A binder for this DUF4440 domain-containing protein from Alteromonadales faces a chemically mixed surface. The site is built mostly of strands, where aromatic rings and glycines lie among lysines, so nonpolar surface must be covered without leaving charged and polar groups stranded away from water.

Target sequence: MLKPLAILTFLLASPQGFAQIDVTIPKEHCLKAVDIVANKDLTLMKQIYMPIEASDAQYRAFIQEIHDWAFVKDYSGINEFTTKGVKIFEHAKTSDNDYIRGSAQRWGHDTEVWVYYSFHSTNRTTNAPATKGGFCQFALLNDTWYMINLLK

Starting minibinder, 74 residues: EEEELEKLIRKIIKDLNEFFDDDDDDDDEYYDVNFNGKTIRLTDTQFNVIKQMLTPKQKELLKKLLVGKPDVDF

A model of the two together, with the target as the first chain:
Amino acid sequence: MLKPLAILTFLLASPQGFAQIDVTIPKEHCLKAVDIVANKDLTLMKQIYMPIEASDAQYRAFIQEIHDWAFVKDYSGINEFTTKGVKIFEHAKTSDNDYIRGSAQRWGHDTEVWVYYSFHSTNRTTNAPATKGGFCQFALLNDTWYMINLLK
Amino acid sequence: EEEELEKLIRKIIKDLNEFFDDDDDDDDEYYDVNFNGKTIRLTDTQFNVIKQMLTPKQKELLKKLLVGKPDVDF
Repeated sequence: MLKPLAILTFLLASPQGFAQIDVTIPKEHCLKAVDIVANKDLTLMKQIYMPIEASDAQYRAFIQEIHDWAFVKDYSGINEFTTKGVKIFEHAKTSDNDYIRGSAQRWGHDTEVWVYYSFHSTNRTTNAPATKGGFCQFALLNDTWYMINLLK
Repeated sequence: EEEELEKLIRKIIKDLNEFFDDDDDDDDEYYDVNFNGKTIRLTDTQFNVIKQMLTPKQKELLKKLLVGKPDVDF
């Protein structure tokens, strides 16, 4: 009990000042995206993904498409999945980057985080080793992080 | 359009090198993009991150500039 309180006090003394964005949840949830795709876990998908107007069947079809890409049709699985770094976008609604601004307009957030990742696989068409990279994309809405893409 | 896309891609590559500086890129998967006679070789990692960041219009342009016109999903 006293140790968590000491950690909080330590964070308040940070020399970088106000507006430090805590990306712990985006980093953790990017790893969970692997579990969603590998296990076709609809329950986990609904826990971390942006709430949208979709049926369970539509969610399952989307997850199945990504699963098939990563495990069945194009690649031989997701191995050694590693998060690489984080990019933070504050003021996304007025960003000079068209992609970031379009994302903020679509979902209504002003803070967005990308968690860069890579994983190893084998390309099923060429049978050659492949290193796949991308980012897990997160919007901050009402103090909650929502994932808005799924690995592909 | 083409010059603006090249600038964007070079900026993304520079940003990715900051985050992937310990990456091993001796995979056989690469993508060559030709901008007015200048060829940029993208690793598979760079290519996959770039295409997730492009608008549909930018994806169509990139597809036209890929050397060898590979059949890639956008």

All structures here are predicted, and the binding outcomes are computed from their interfaces rather than measured. Edits are always to the binder, and residues numbered 84 or higher belong to the target. Each mutant is made from and compared with the reference, the best design so far.

## Mutant 1: F19W+F20T

Phe19, in the binder's first helix, rests on target Gly85 and Tyr116; Phe20, in the following loop, meets Lys84, Tyr116 and Tyr117. Replacing both is predicted to be strongly deleterious. No reliable pose emerges, and the effects of enlarging one ring and removing the other cannot be separated.

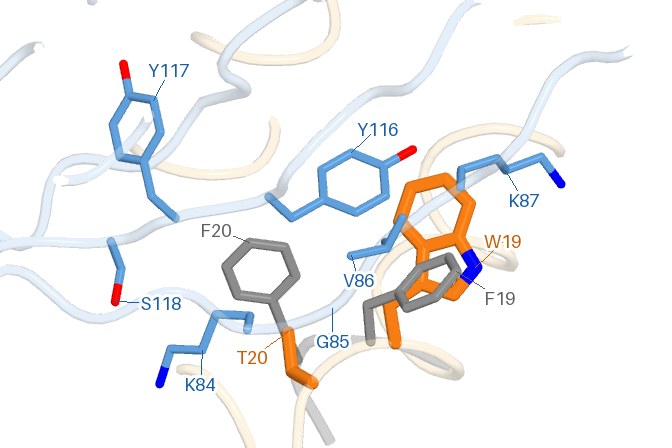
F19W+F20T overlaid on the reference pose near target Lys84, Gly85 and Tyr116, with old side chains gray, new ones orange and target residues blue. Here and below, any dashes link polar atoms that lie close in one sampled model; the text goes by what most predictions agree on, which may be fewer bonds.

## Mutant 2: L16F+F19K+D73E

Leu16 and Phe19 share target Tyr116, while loop residue Asp73 grazes Lys152. The mutant comes out far behind in the prediction, with no dependable placement. Burying a charge at position 19 is one plausible cost.

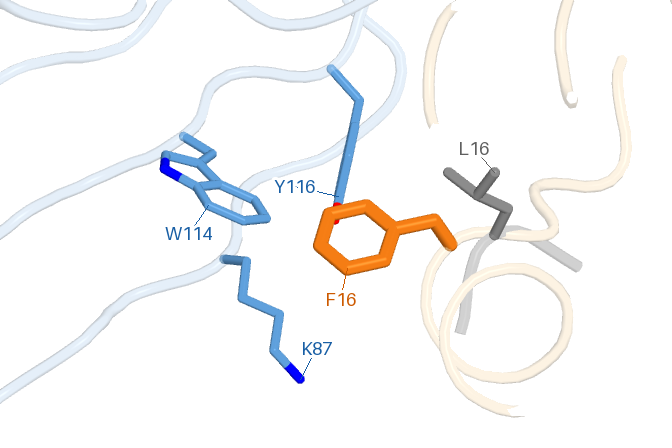
L16F overlaid on the reference pose beside target Lys87, Trp114 and Tyr116.

## Mutant 3: F19L+D44Q+N48R

Phe19 covers Gly85 and Tyr116; in the second helix, Asp44 pairs with target Lys132, which Asn48 brushes. Predicted binding is greatly reduced and the pose uncertain. Losing the ring may matter, as may making the lysine's surroundings more positive.

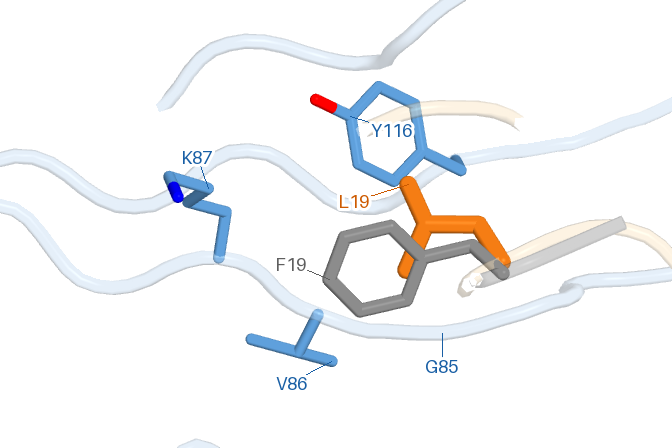
F19L overlaid on the reference pose beside target Gly85 and Tyr116.

## Mutant 4: D28T+N48H+Q52W

Asp28 and Asn48 make only glancing contact, whereas Gln52, in the second helix, lies against Phe135 and Lys152 and hydrogen-bonds to Tyr99 and Leu151. The combination is predicted to be damaging. Its geometry is unresolved, but tryptophan may fit poorly where a slender amide sat.

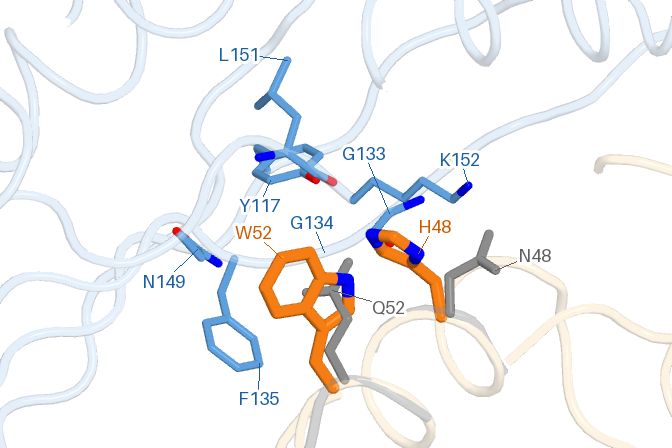
Q52W+N48H overlaid on the reference pose near target Gly133, Phe135 and Lys152.

## Mutant 5: M53Q

Met53, in the second helix, contacts target Trp114 and Phe135. Glutamine is predicted to be beneficial, and this mutant becomes the reference. Gln53 keeps both contacts and adds Tyr99, although binder Lys11 now approaches the like-charged Lys87. An amide may suit a partly exposed aromatic patch because it can lie against rings while remaining hydrated.

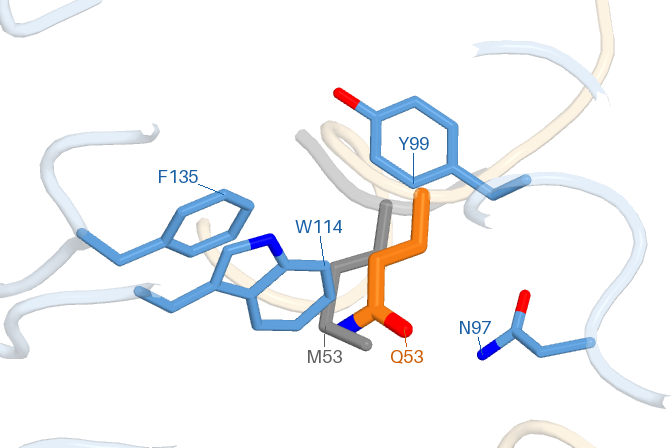
M53Q among target Tyr99, Trp114 and Phe135.

## Mutant 6: K11R+L16Y+Q53M

Lys11 sits near Lys87, Leu16 against Tyr116, and Gln53 against Tyr99, Trp114 and Phe135. Predicted binding is sharply reduced, and no convincing complex forms. Restoring methionine undoes a favorable edit, and a ring at position 16, also present in mutant 2, may crowd Tyr116.

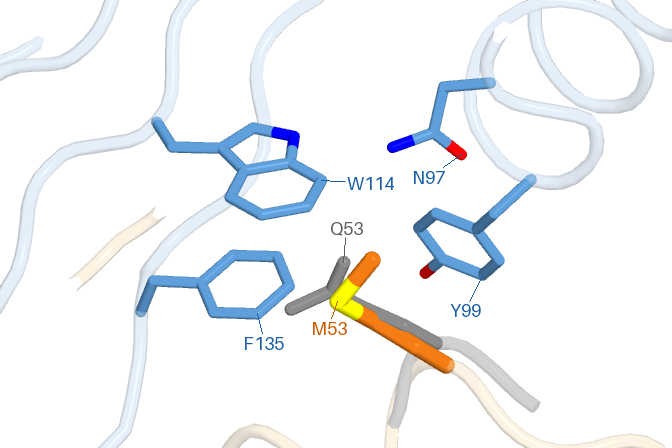
Q53M beside target Tyr99, Trp114 and Phe135.

## Mutant 7: F20L+E29Y+V49W

Phe20 touches Lys84, Tyr116 and Tyr117, loop residue Glu29 hydrogen-bonds to Asn123, and Val49 in the second helix covers Gly134 and Phe135. The set is predicted to be severely damaging. Without a trustworthy pose the cause is open, though tryptophan could overfill the valine's space.

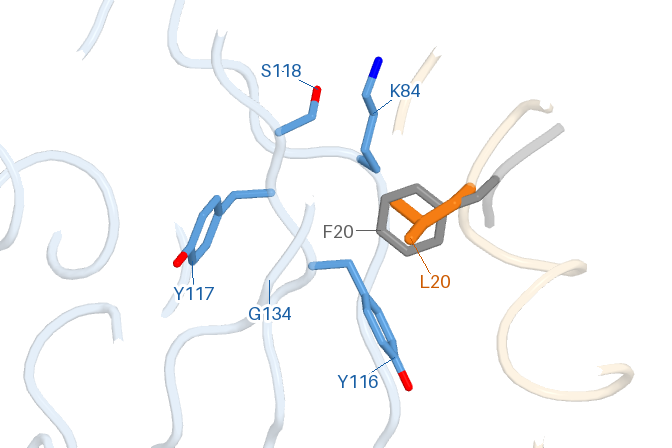
F20L near target Lys84, Tyr116 and Tyr117.

## Mutant 8: F20I+D27L+Q52W

Phe20 adjoins Tyr116 and Tyr117, loop residue Asp27 hydrogen-bonds to the Thr131 backbone, and Gln52 meets Tyr99 and Phe135. This mutant falls far behind in the prediction and cannot be placed reliably. Lost polar contacts and altered shape could both contribute.

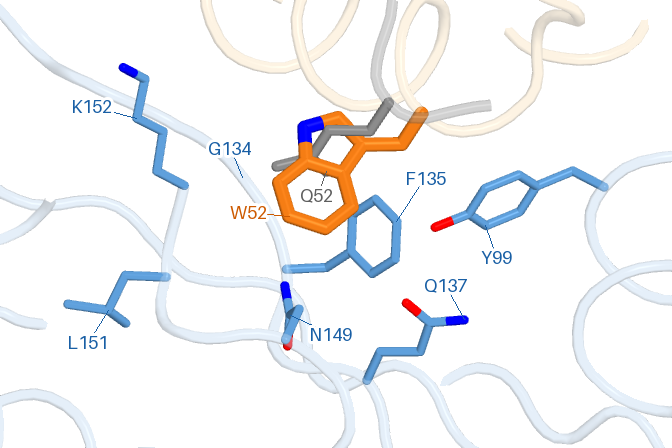
Q52W near target Tyr99, Phe135 and Leu151.

## Mutant 9: D15E

Asp15, in the first helix, forms a salt bridge with target Lys87. Predicted binding is improved, and Glu15 is carried forward. The bridge persists, Lys11 is no longer close to Lys87, and Thr55 reaches Asp98, although Glu29 loses its bond to Asn123 and Asp44 its packing against Lys132. The extra methylene probably lets the charges pair at a more comfortable spacing.

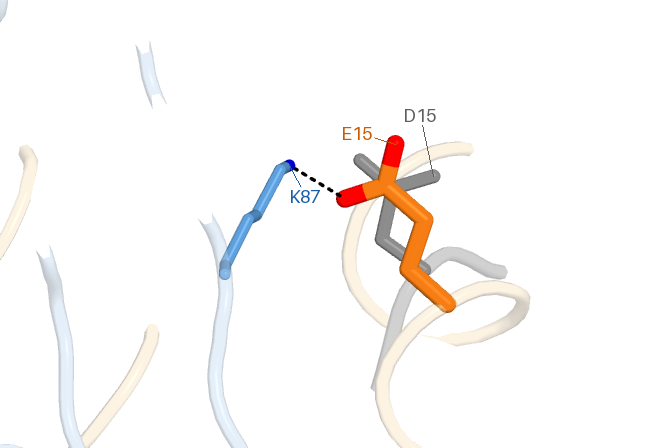
D15E opposite target Lys87.

## Mutant 10: F20W

Phe20 spans target Lys84, Tyr116 and Tyr117. Enlarging its ring is predicted to be deleterious. Trp20 retains the first two partners but loses Tyr117, and new loop contacts from Asp27 and Glu29 do not compensate. The indole seems too large to sit as the phenyl ring does.

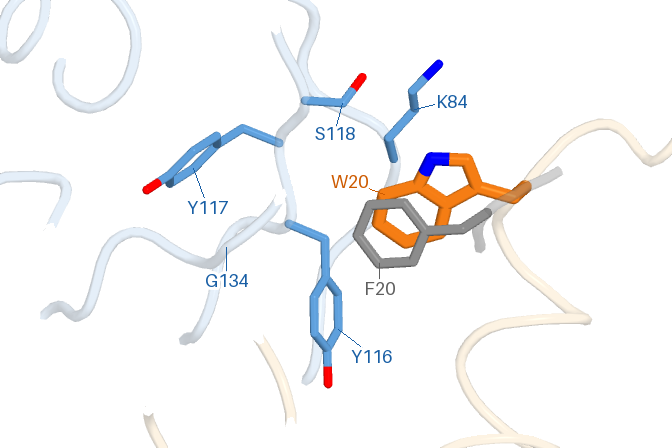
F20W beside target Lys84, Tyr116 and Tyr117.

## Mutant 11: F19M

Phe19 lies over target Lys84, Gly85 and Tyr116. Methionine comes out behind in the prediction, keeping Gly85 and Tyr116 but losing Lys84. Glycine leaves a strand's backbone exposed, and a flat ring probably covers it better than a flexible chain.

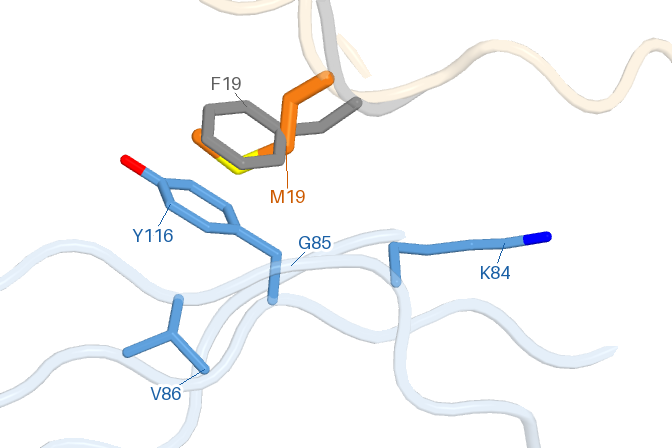
F19M over target Lys84, Gly85 and Tyr116.

## Mutant 12: D28N+T55I

Of these loop residues, Asp28 has no steady partner and Thr55 touches target Asp98. The pair is predicted to be advantageous and enters the reference. Asn28 contacts Ala128 and hydrogen-bonds to the Pro129 backbone, while Ile55 extends across Asp98 and Tyr99. Either the new bond or the added nonpolar contact could account for the gain.

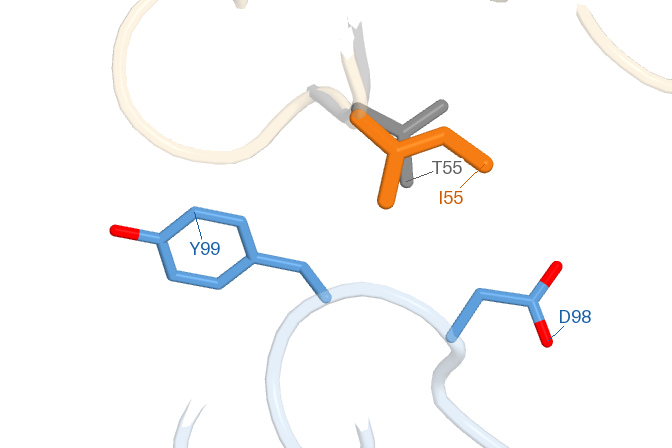
T55I beside target Asp98 and Tyr99.

## Mutant 13: D26K+T45I

Loop residue Asp26 touches Ala130 and bonds to the Thr131 backbone; Thr45, in the second helix, sits on Gly133. The edits are predicted to be about neutral and are not kept. Lys26 bonds to Thr131 through its own backbone, and Ile45 meets Lys132. Asp27 gains contacts as Asn28 loses them, suggesting an even trade within the loop.

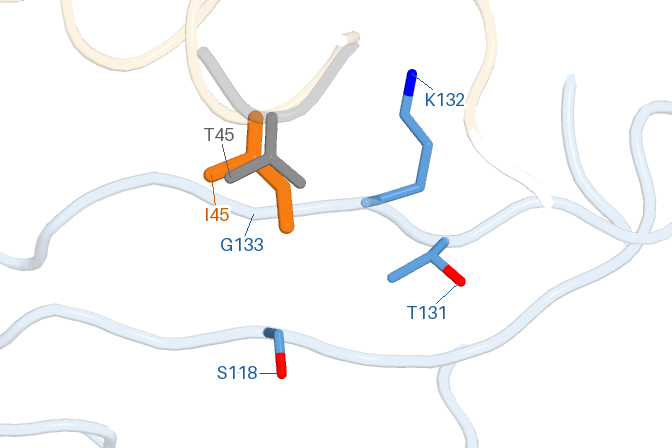
T45I near target Thr131, Lys132 and Gly133.

## Mutant 14: E15F+F19Y+E29P

Glu15 and Glu29 pair with target Lys87 and Lys132 respectively, and Phe19 covers Gly85, Val86 and Tyr116. Predicted binding is heavily reduced, with no credible pose. Removing both salt bridges is a likely cost, so the tyrosine cannot be judged separately.

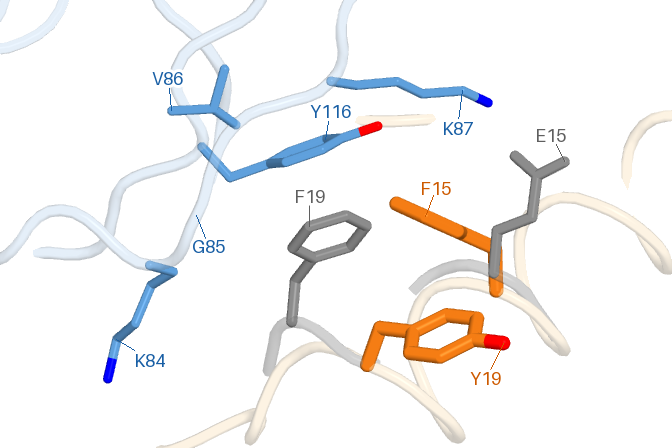
F19Y+E15F overlaid on the reference pose near target Gly85, Lys87 and Tyr116.

## Mutant 15: F20I

Phe20 contacts Lys84, Tyr116 and Tyr117. Isoleucine alone is predicted to be damaging. Like tryptophan, it misses Tyr117; Phe19 gains contacts, but binder Asp24 loses its bonds to Lys84 and Ser118. With larger and smaller replacements both behind, shape appears to matter beyond hydrophobicity.

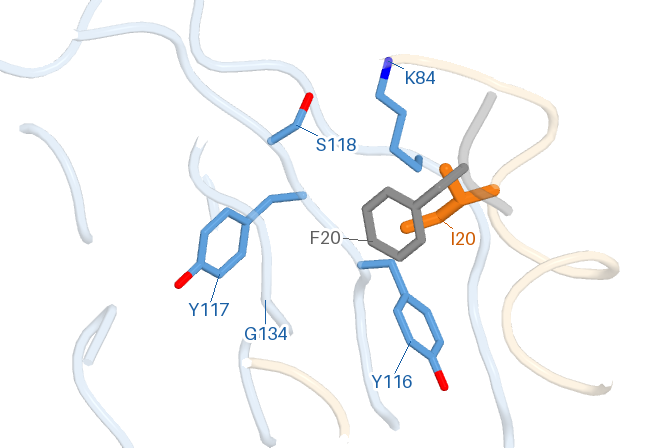
F20I beside target Lys84, Tyr116 and Tyr117.

## Mutant 16: D21S+D44S+T45I

Loop residue Asp21 skims Lys84, Asp44 pairs with Lys132, and Thr45 rests on Gly133. The mutant comes out ahead in the prediction and becomes the reference. The serines make little contact, Ile45 covers Thr131 and Gly133, and the acidic loop rearranges its contacts around Ala130 and Thr131. The Asp44 salt bridge is evidently dispensable here. Better packing or less crowding of negative charge may help, but no edit is isolated, and T45I was also part of a neutral mutant.

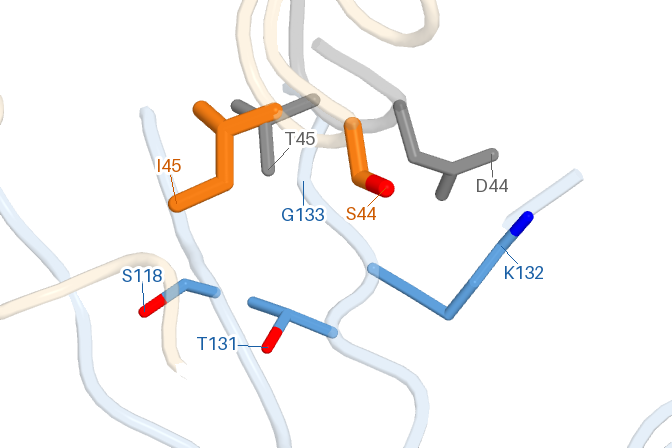
T45I+D44S near target Thr131, Lys132 and Gly133.

## What the site asks of a binder

Mutant 16 is the best design overall, carrying D15E+D21S+D28N+D44S+T45I+M53Q+T55I. Its interface is confidently modelled, and its predicted binding is greatly improved over the start.

Final sequence: EEEELEKLIRKIIKELNEFFSDDDDDDNEYYDVNFNGKTIRLTSIQFNVIKQQLIPKQKELLKKLLVGKPDVDF

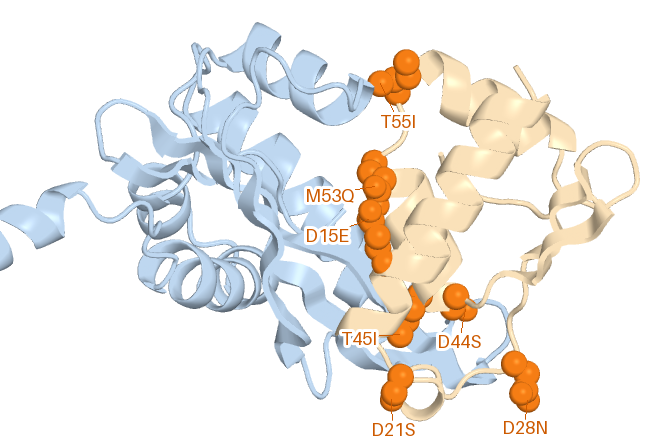
The final complex, with the target pale blue, the binder pale orange and side chains that differ from the start as orange spheres.

The predictions favor phenylalanines at binder positions 19 and 20 around target Tyr116, glutamate at 15 opposite Lys87, and glutamine at 53 against Tyr99, Trp114 and Phe135. Single edits support each of these choices. With less certainty, since the edits came in groups, they favor isoleucines at 45 and 55 and small neutral polar residues at 21, 28 and 44. Leu16, Val49 and Gln52 supply further packing, while loop aspartates 24 to 27 engage Lys84, His120, Ala130 and Thr131.

The clearest things to avoid are methionine at 19 and tryptophan or isoleucine at 20. Bulky aromatics at 16, 49 and 52 are also suspect, although they appear only alongside other edits. In these models, the site prefers a close match of shape and reach to sheer hydrophobic bulk.